A binder for this helix-turn-helix domain-containing protein from Paracoccaceae has to cover a chemically mixed surface. Aliphatic and aromatic side chains lie among acidic and basic ones, across both helices and loops, so nonpolar groups must be buried without stranding the charges beside them. Every complex described here is a predicted structure, and effects on binding come from computed assessments of its interface, not from measurement.

Target sequence: MKNDAVIYVTNHPVTPAAIARHLGICAPMVRPTMGDLGCRMLPGGRYDLAELWRRIWGIDRVPRAWLEAMERPLLSIEAVAEMVGVHSATIRRAGNTRSPKWRLPDHCDLGERTRRYLPLHIEAWLRGEPPEDWLKRQYRPSGPLGLRLRGAGNAQFEVPF

Starting binder sequence: GLESMSPEERARYLHERLAIAVRIVQFTKSFGRPYTPRLRENIAFLKRNLPPEKRRKFIEWLREQ

Predicted structure:
Amino acid sequence: MKNDAVIYVTNHPVTPAAIARHLGICAPMVRPTMGDLGCRMLPGGRYDLAELWRRIWGIDRVPRAWLEAMERPLLSIEAVAEMVGVHSATIRRAGNTRSPKWRLPDHCDLGERTRRYLPLHIEAWLRGEPPEDWLKRQYRPSGPLGLRLRGAGNAQFEVPF
Amino acid sequence: GLESMSPEERARYLHERLAIAVRIVQFTKSFGRPYTPRLRENIAFLKRNLPPEKRRKFIEWLREQ
Repeated sequence: MKNDAVIYVTNHPVTPAAIARHLGICAPMVRPTMGDLGCRMLPGGRYDLAELWRRIWGIDRVPRAWLEAMERPLLSIEAVAEMVGVHSATIRRAGNTRSPKWRLPDHCDLGERTRRYLPLHIEAWLRGEPPEDWLKRQYRPSGPLGLRLRGAGNAQFEVPF
Repeated sequence: GLESMSPEERARYLHERLAIAVRIVQFTKSFGRPYTPRLRENIAFLKRNLPPEKRRKFIEWLREQ
């Protein structure tokens, strides 16, 4: 039987087009945005998406089995609203709430009006689950954009009845 | 679908769906917002598929919201 050890991805070079799709920004904005995030361009004009995740989300390394889920485009406020099934105004209000229960997961701001959320963070928040350990912040962000990791939720599929 | 699940799988799936719907109802209400069509569809799904005891409690709880 094969060993059950988790295989992690620590380097994931991708094209600038893949960065644009992941971040939800136009192609000309990739280089300046990646520069602002402290992500260097690699030989051949590619970027390390795993380095991007460390810089934005503080995620040290991603299990290979989760790589495709991590590569999904980051969510705008409108996309979060569609995923959750509420109006975008509700999501915007939740971004300003003092309630620890309803505070959204951390976001990154890639520039003016370019707030983005990690899909796996939103999915865990929707279920009221703490994210898995590998998905939690391991590094403090050092970029110019405001990043805050929401505290882990303790509720697990609870109902009030 | 539900018909392809074991009784245990079905119960777990419905409980998870119920818990998420309850969270979304509470979330929506805490911000003073009306329910979306999607939330209403999820509520209807649960009303059709929950076991009778859980369904009754869910409906009663909804009325209190």

The binder is a 65-residue miniprotein with three helices, the first of which supplies most of the interface. All mutations are in the binder, and every residue numbered above 65 belongs to the target. Each trial is compared with the current lead, initially the starting design.

The first trial makes F31D in helix 1, where the phenylalanine lies against target T90, R93, A94, T97 and W102. The mutation is predicted to be tolerated, without gain, and is not kept. The binder shifts: D31 hydrogen-bonds to target T90 and the H87 backbone, while binder R23 loses contacts with W102, W125 and G128. The new interactions may roughly offset those lost.

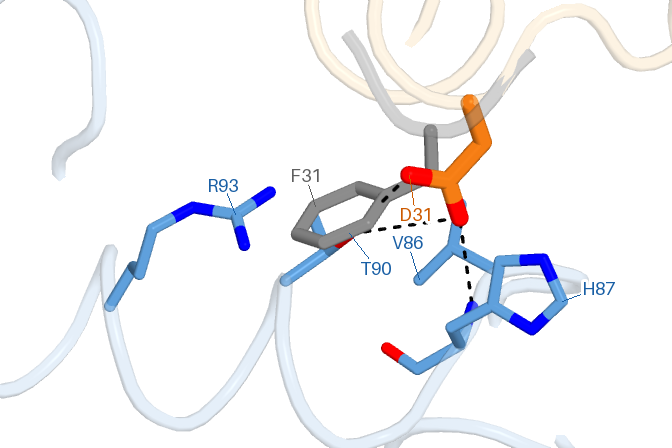
F31D near target V86, H87, T90 and R93, with the old binder laid onto the new pose; the old side chain is gray, the new one orange and target residues blue. The close-ups each come from a single predicted structure, whose polar contacts are dashed; only those that persist from model to model count as bonds in the text.

Trial 2, R33E, reverses the charge of a loop residue that touches target T90 and sits near the likewise positive R93. Predicted binding is essentially unchanged, so R33 stays. E33 keeps the T90 contact and forms a salt bridge with R93, which perhaps earns little in a loop where water can compete.

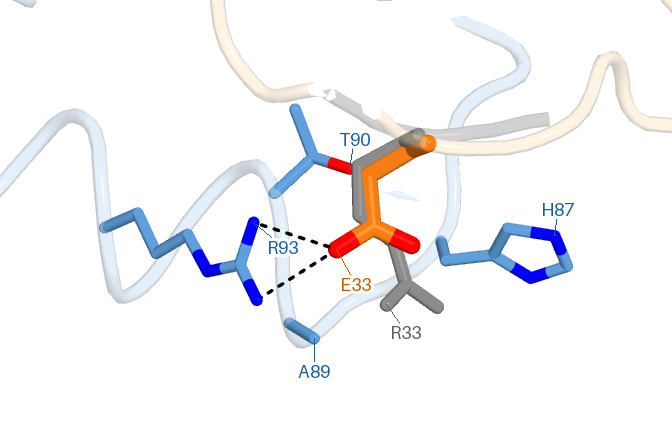
R33E with target H87, A89, T90 and R93.

In the same loop, T36S removes a methyl group from a threonine that hydrogen-bonds to the target G85 backbone and rests against G85, V86 and H87. The predicted effect is neutral, and T36 is retained. Serine preserves the hydrogen bond and the V86 contact, suggesting that the methyl adds little.

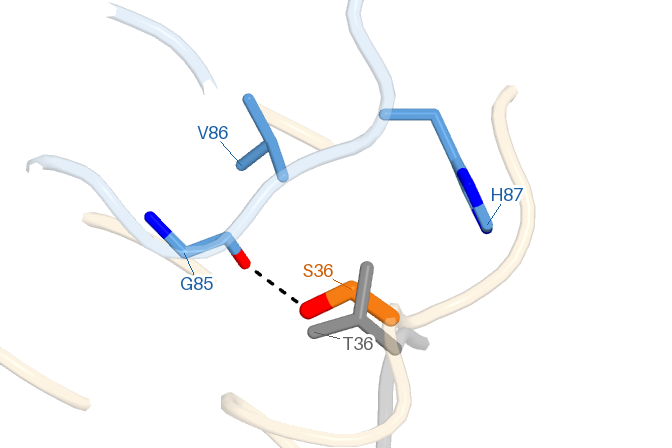
T36S with target G85, V86 and H87.

Trial 4 introduces R38S in helix 2, replacing an arginine that hydrogen-bonds to the target E82 backbone and touches G85. This is expected neither to help nor to hurt, and the current lead stands. Serine only grazes G85, so the arginine's contacts appear dispensable in this design.

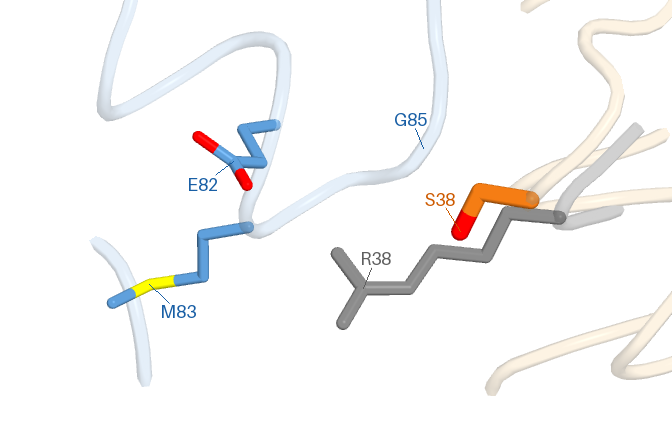
R38S with target E82, M83 and G85.

Trial 5, I24A, shortens a helix 1 side chain that sits against target V84 and L126. The mutation is predicted to improve binding, and the variant becomes the current lead. A24 still touches V84, and contacts rearrange along the helix: binder I20 gains V84, V22 gains F157, and E16 moves from F157 to R127, while H15 loses its hold on F157 and V159. The smaller residue probably lets the helix settle more favorably.

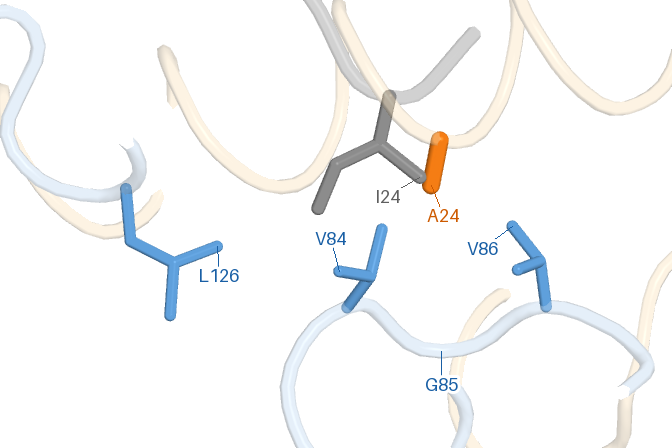
I24A with target V84, G85, V86 and L126.

A24E next puts a glutamate in place of the alanine that touches target V84. The variant is expected to be a weaker binder, and A24 remains. No reliable pose emerges, so its contacts are unknown. A long, charged side chain plausibly fits poorly at a nonpolar spot where alanine is preferred even to isoleucine.

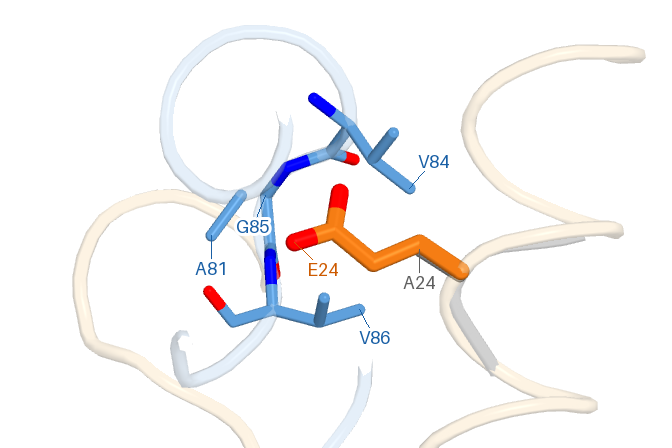
A24E, with the variant laid onto the earlier design's pose, beside target A81, V84, G85 and V86.

Trial 7 makes K57M in helix 3, where the lysine lies along the target's terminal F161. The substitution is predicted to be tolerated but brings no advantage, and it is not carried forward. Methionine touches the same ring, which suggests that this contact depends on the side chain's nonpolar length more than its charge.

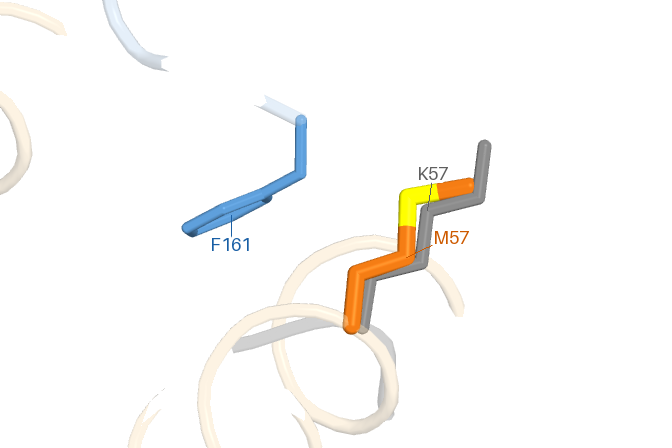
K57M with target F161.

Trial 8 combines T36S and R38P. In the current lead, T36 hydrogen-bonds to the target G85 backbone and touches V86 and H87, while R38 contacts G85 and holds E82 through both a hydrogen bond and a salt bridge. The predicted effect is negative, and the pair is dropped. The complex cannot be modelled with confidence. Serine is tolerated at either position in the starting design, so suspicion falls on proline, which can distort a helix, but this trial does not isolate it.

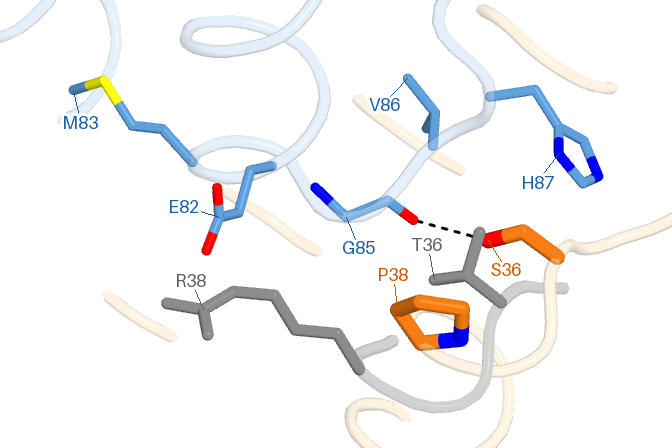
T36S and R38P with target E82, M83, G85, V86 and H87.

In trial 9, I20A trims a helix 1 isoleucine that spans target V84 and L126. This is predicted to impair binding, so I20 is kept. The variant's placement is too uncertain for contacts to be read. Alanine is probably too short to cover this hydrophobic patch from position 20, although the same substitution is favored one turn away.

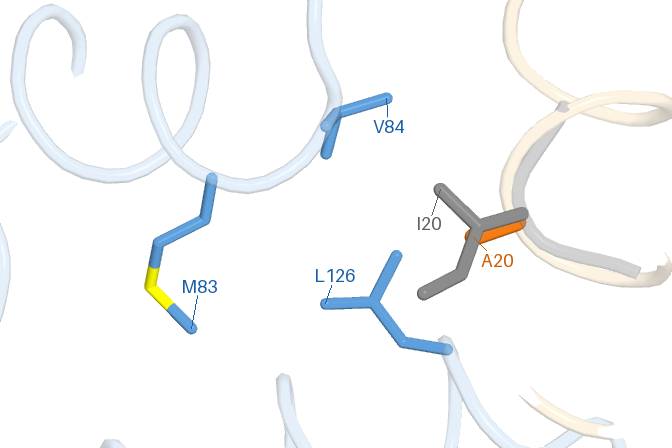
I20A with target M83, V84 and L126.

Trial 10 applies F31D to the current lead, in which F31 contacts target T90, R93, A94 and W102. The predicted effect is strongly positive, and D31 is carried forward. The aspartate lies against T90 and R93, forming a hydrogen bond with the first and a salt bridge with the second. A short carboxylate seems well matched to this neighboring hydroxyl and positive charge. The design differs from that of the first trial only by I24A, so the benefit depends on position 24, perhaps because alanine seats the helix where D31 can reach both partners.

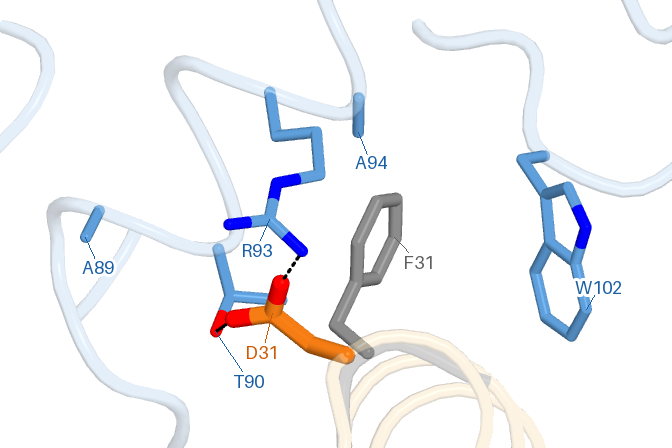
F31D with target A89, T90, R93, A94 and W102.

Trial 11 pairs A19S with D31N, both in helix 1. A19 touches target F157, and D31 engages T90 and R93. Together the mutations are predicted to be highly damaging, and neither is kept. S19 makes only glancing contacts, while N31 touches T90, R93 and W102 and hydrogen-bonds to R93, but lacks the salt bridge and the T90 hydrogen bond. Loss of the charge is a likely cause, though looser packing at position 19 may contribute.

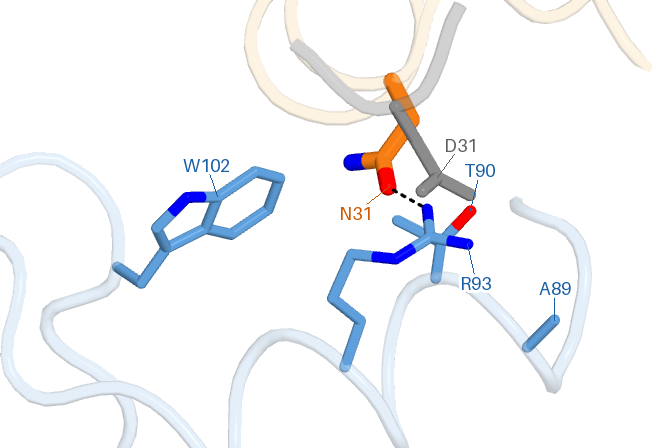
D31N with target A89, T90, R93 and W102.

F27W and D31H come together in trial 12. F27, in helix 1, sits among target T90, W102, L104 and W125, one turn from D31 and its bonds to T90 and R93. The combination is expected to hurt, leaving the current lead in place. W27 additionally reaches V84, I91 and A94, whereas H31 touches T90 and R93 without either polar bond. The wider packing may fail to repay that loss, or the larger ring may itself be unfavorable.

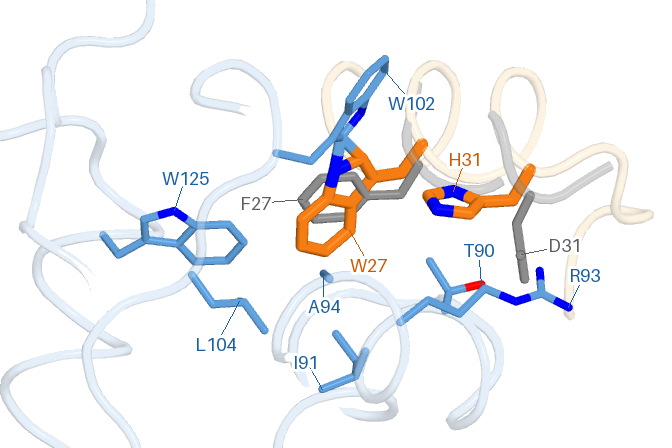
F27W and D31H with target T90, I91, R93, A94, W102, L104 and W125.

Trial 13, A19K, lengthens the side chain that rests on target F157. It is predicted to be advantageous and joins the current lead. K19 keeps that contact and hydrogen-bonds to the backbones of target R127 and F157, while binder V22 gains V159. Lysine likely suits the position because its hydrocarbon stem can lie on the ring while its amino group reaches backbone carbonyls.

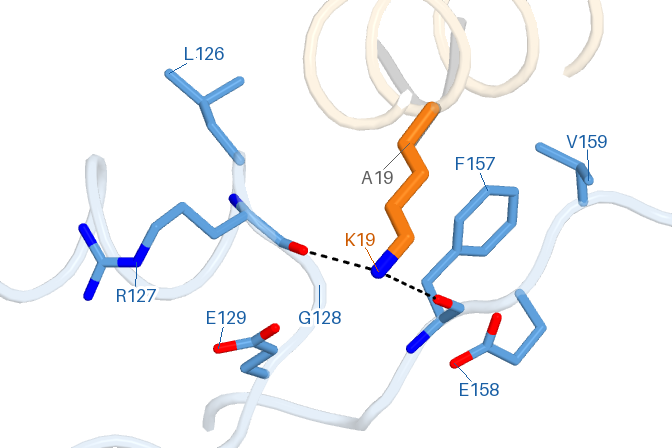
A19K with target L126 to E129 and F157 to V159.

Trial 14 makes E16I and S30E in helix 1, where E16 touches target R127 and S30 touches W102. The variant is expected to be a stronger binder, and both mutations are adopted. I16 stays against R127, and E30 forms a salt bridge with target K101. Binder R12 now pairs with E129, though it also nears the positive R127, and R23 gains a hydrogen bond to the L126 backbone. Better charge pairing may explain the gain, but neither mutation can be credited alone.

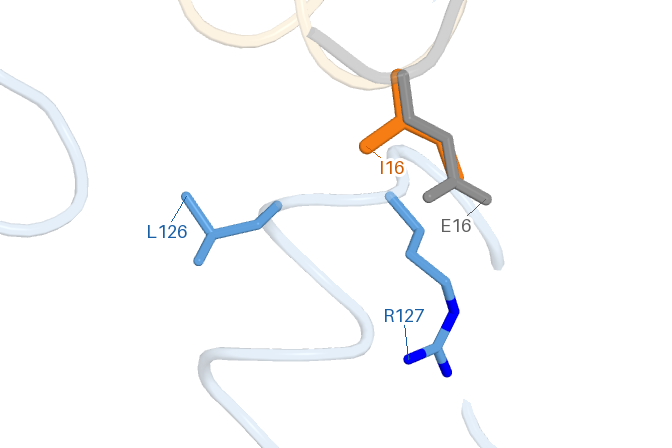
E16I with target L126 and R127.

In trial 15, R33K alters the loop residue resting on target H87, and K54Y replaces a helix 3 lysine that only brushes F161. Predicted binding hardly moves, and neither is retained. K33 still touches H87 and lies near the like-charged R93, while Y54 remains at the fringe of F161. Both positions appear peripheral.

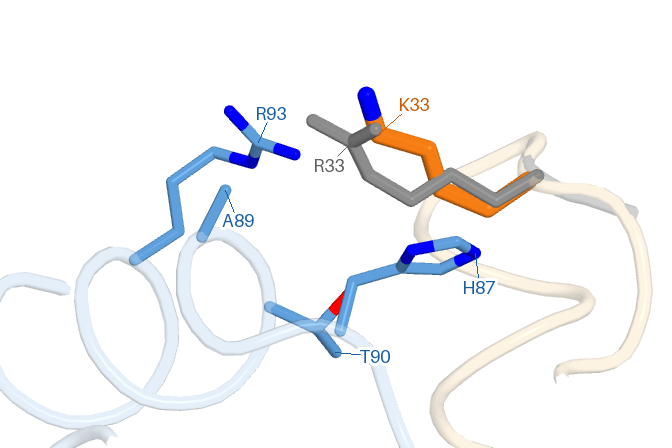
R33K with target H87, A89, T90 and R93.

Trial 16, K19Q, replaces a lysine that in the current lead lies on target F157 and hydrogen-bonds to the R127 backbone. The mutation is predicted to impair binding, so K19 stays. Glutamine makes the same contacts, which therefore do not explain the result. Binder R23, however, loses its packing and hydrogen bond with target L126. That indirect loss, or a weaker hydrogen bond from the neutral amide, may be responsible.

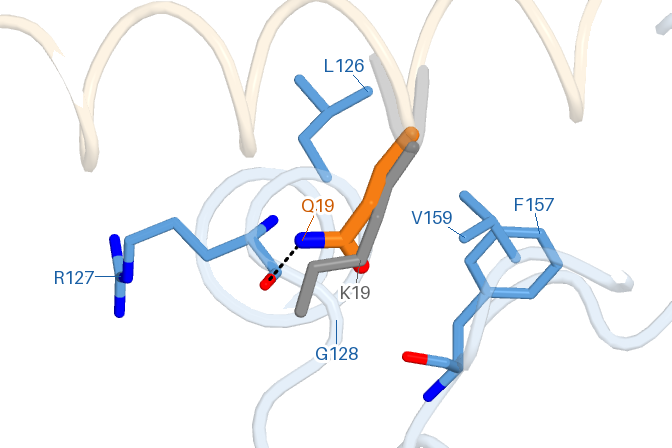
K19Q with target L126, R127, G128, F157 and V159.

The best design overall is the one from trial 14, carrying E16I, A19K, I24A, S30E and F31D. Its interface is modelled with confidence, and it is expected to be a much stronger binder than the starting design.

Final binder sequence: GLESMSPEERARYLHIRLKIAVRAVQFTKEDGRPYTPRLRENIAFLKRNLPPEKRRKFIEWLREQ

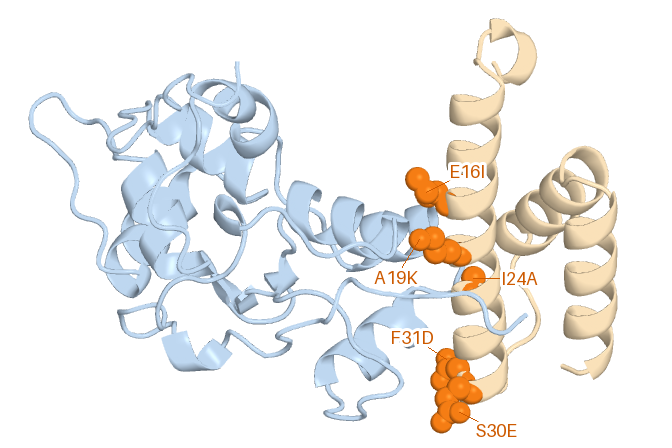
The whole final complex, with the target pale blue, the binder pale orange and side chains that differ from the start shown as orange spheres.

The predictions favor a binder whose first helix presents a closely fitted nonpolar center: a substantial aliphatic residue, I20, over target V84 and L126, a small one, A24, beside V84, and the aromatic F27 against W102 and W125. Around this center they favor charged residues with specific partners. The clearest is D31, which engages target T90 and R93 when A24 is present. K19 and R23 reach the target backbone from W125 to R127, and E30, favored jointly with I16, pairs with K101. Binder L18, V22, F58 and W61 cover the target's C-terminal tail, although they, like R23, are untested by mutation.

Positions 33, 36, 38, 54 and 57 accept some substitutions with little predicted effect, and an added salt bridge at 33 brings no gain. The predictions disfavor truncating I20, placing a bulky or acidic residue at 24, and exchanging K19 for glutamine. On the less direct evidence of paired mutations, they also argue against removing the negative charge at 31 or putting proline at 38.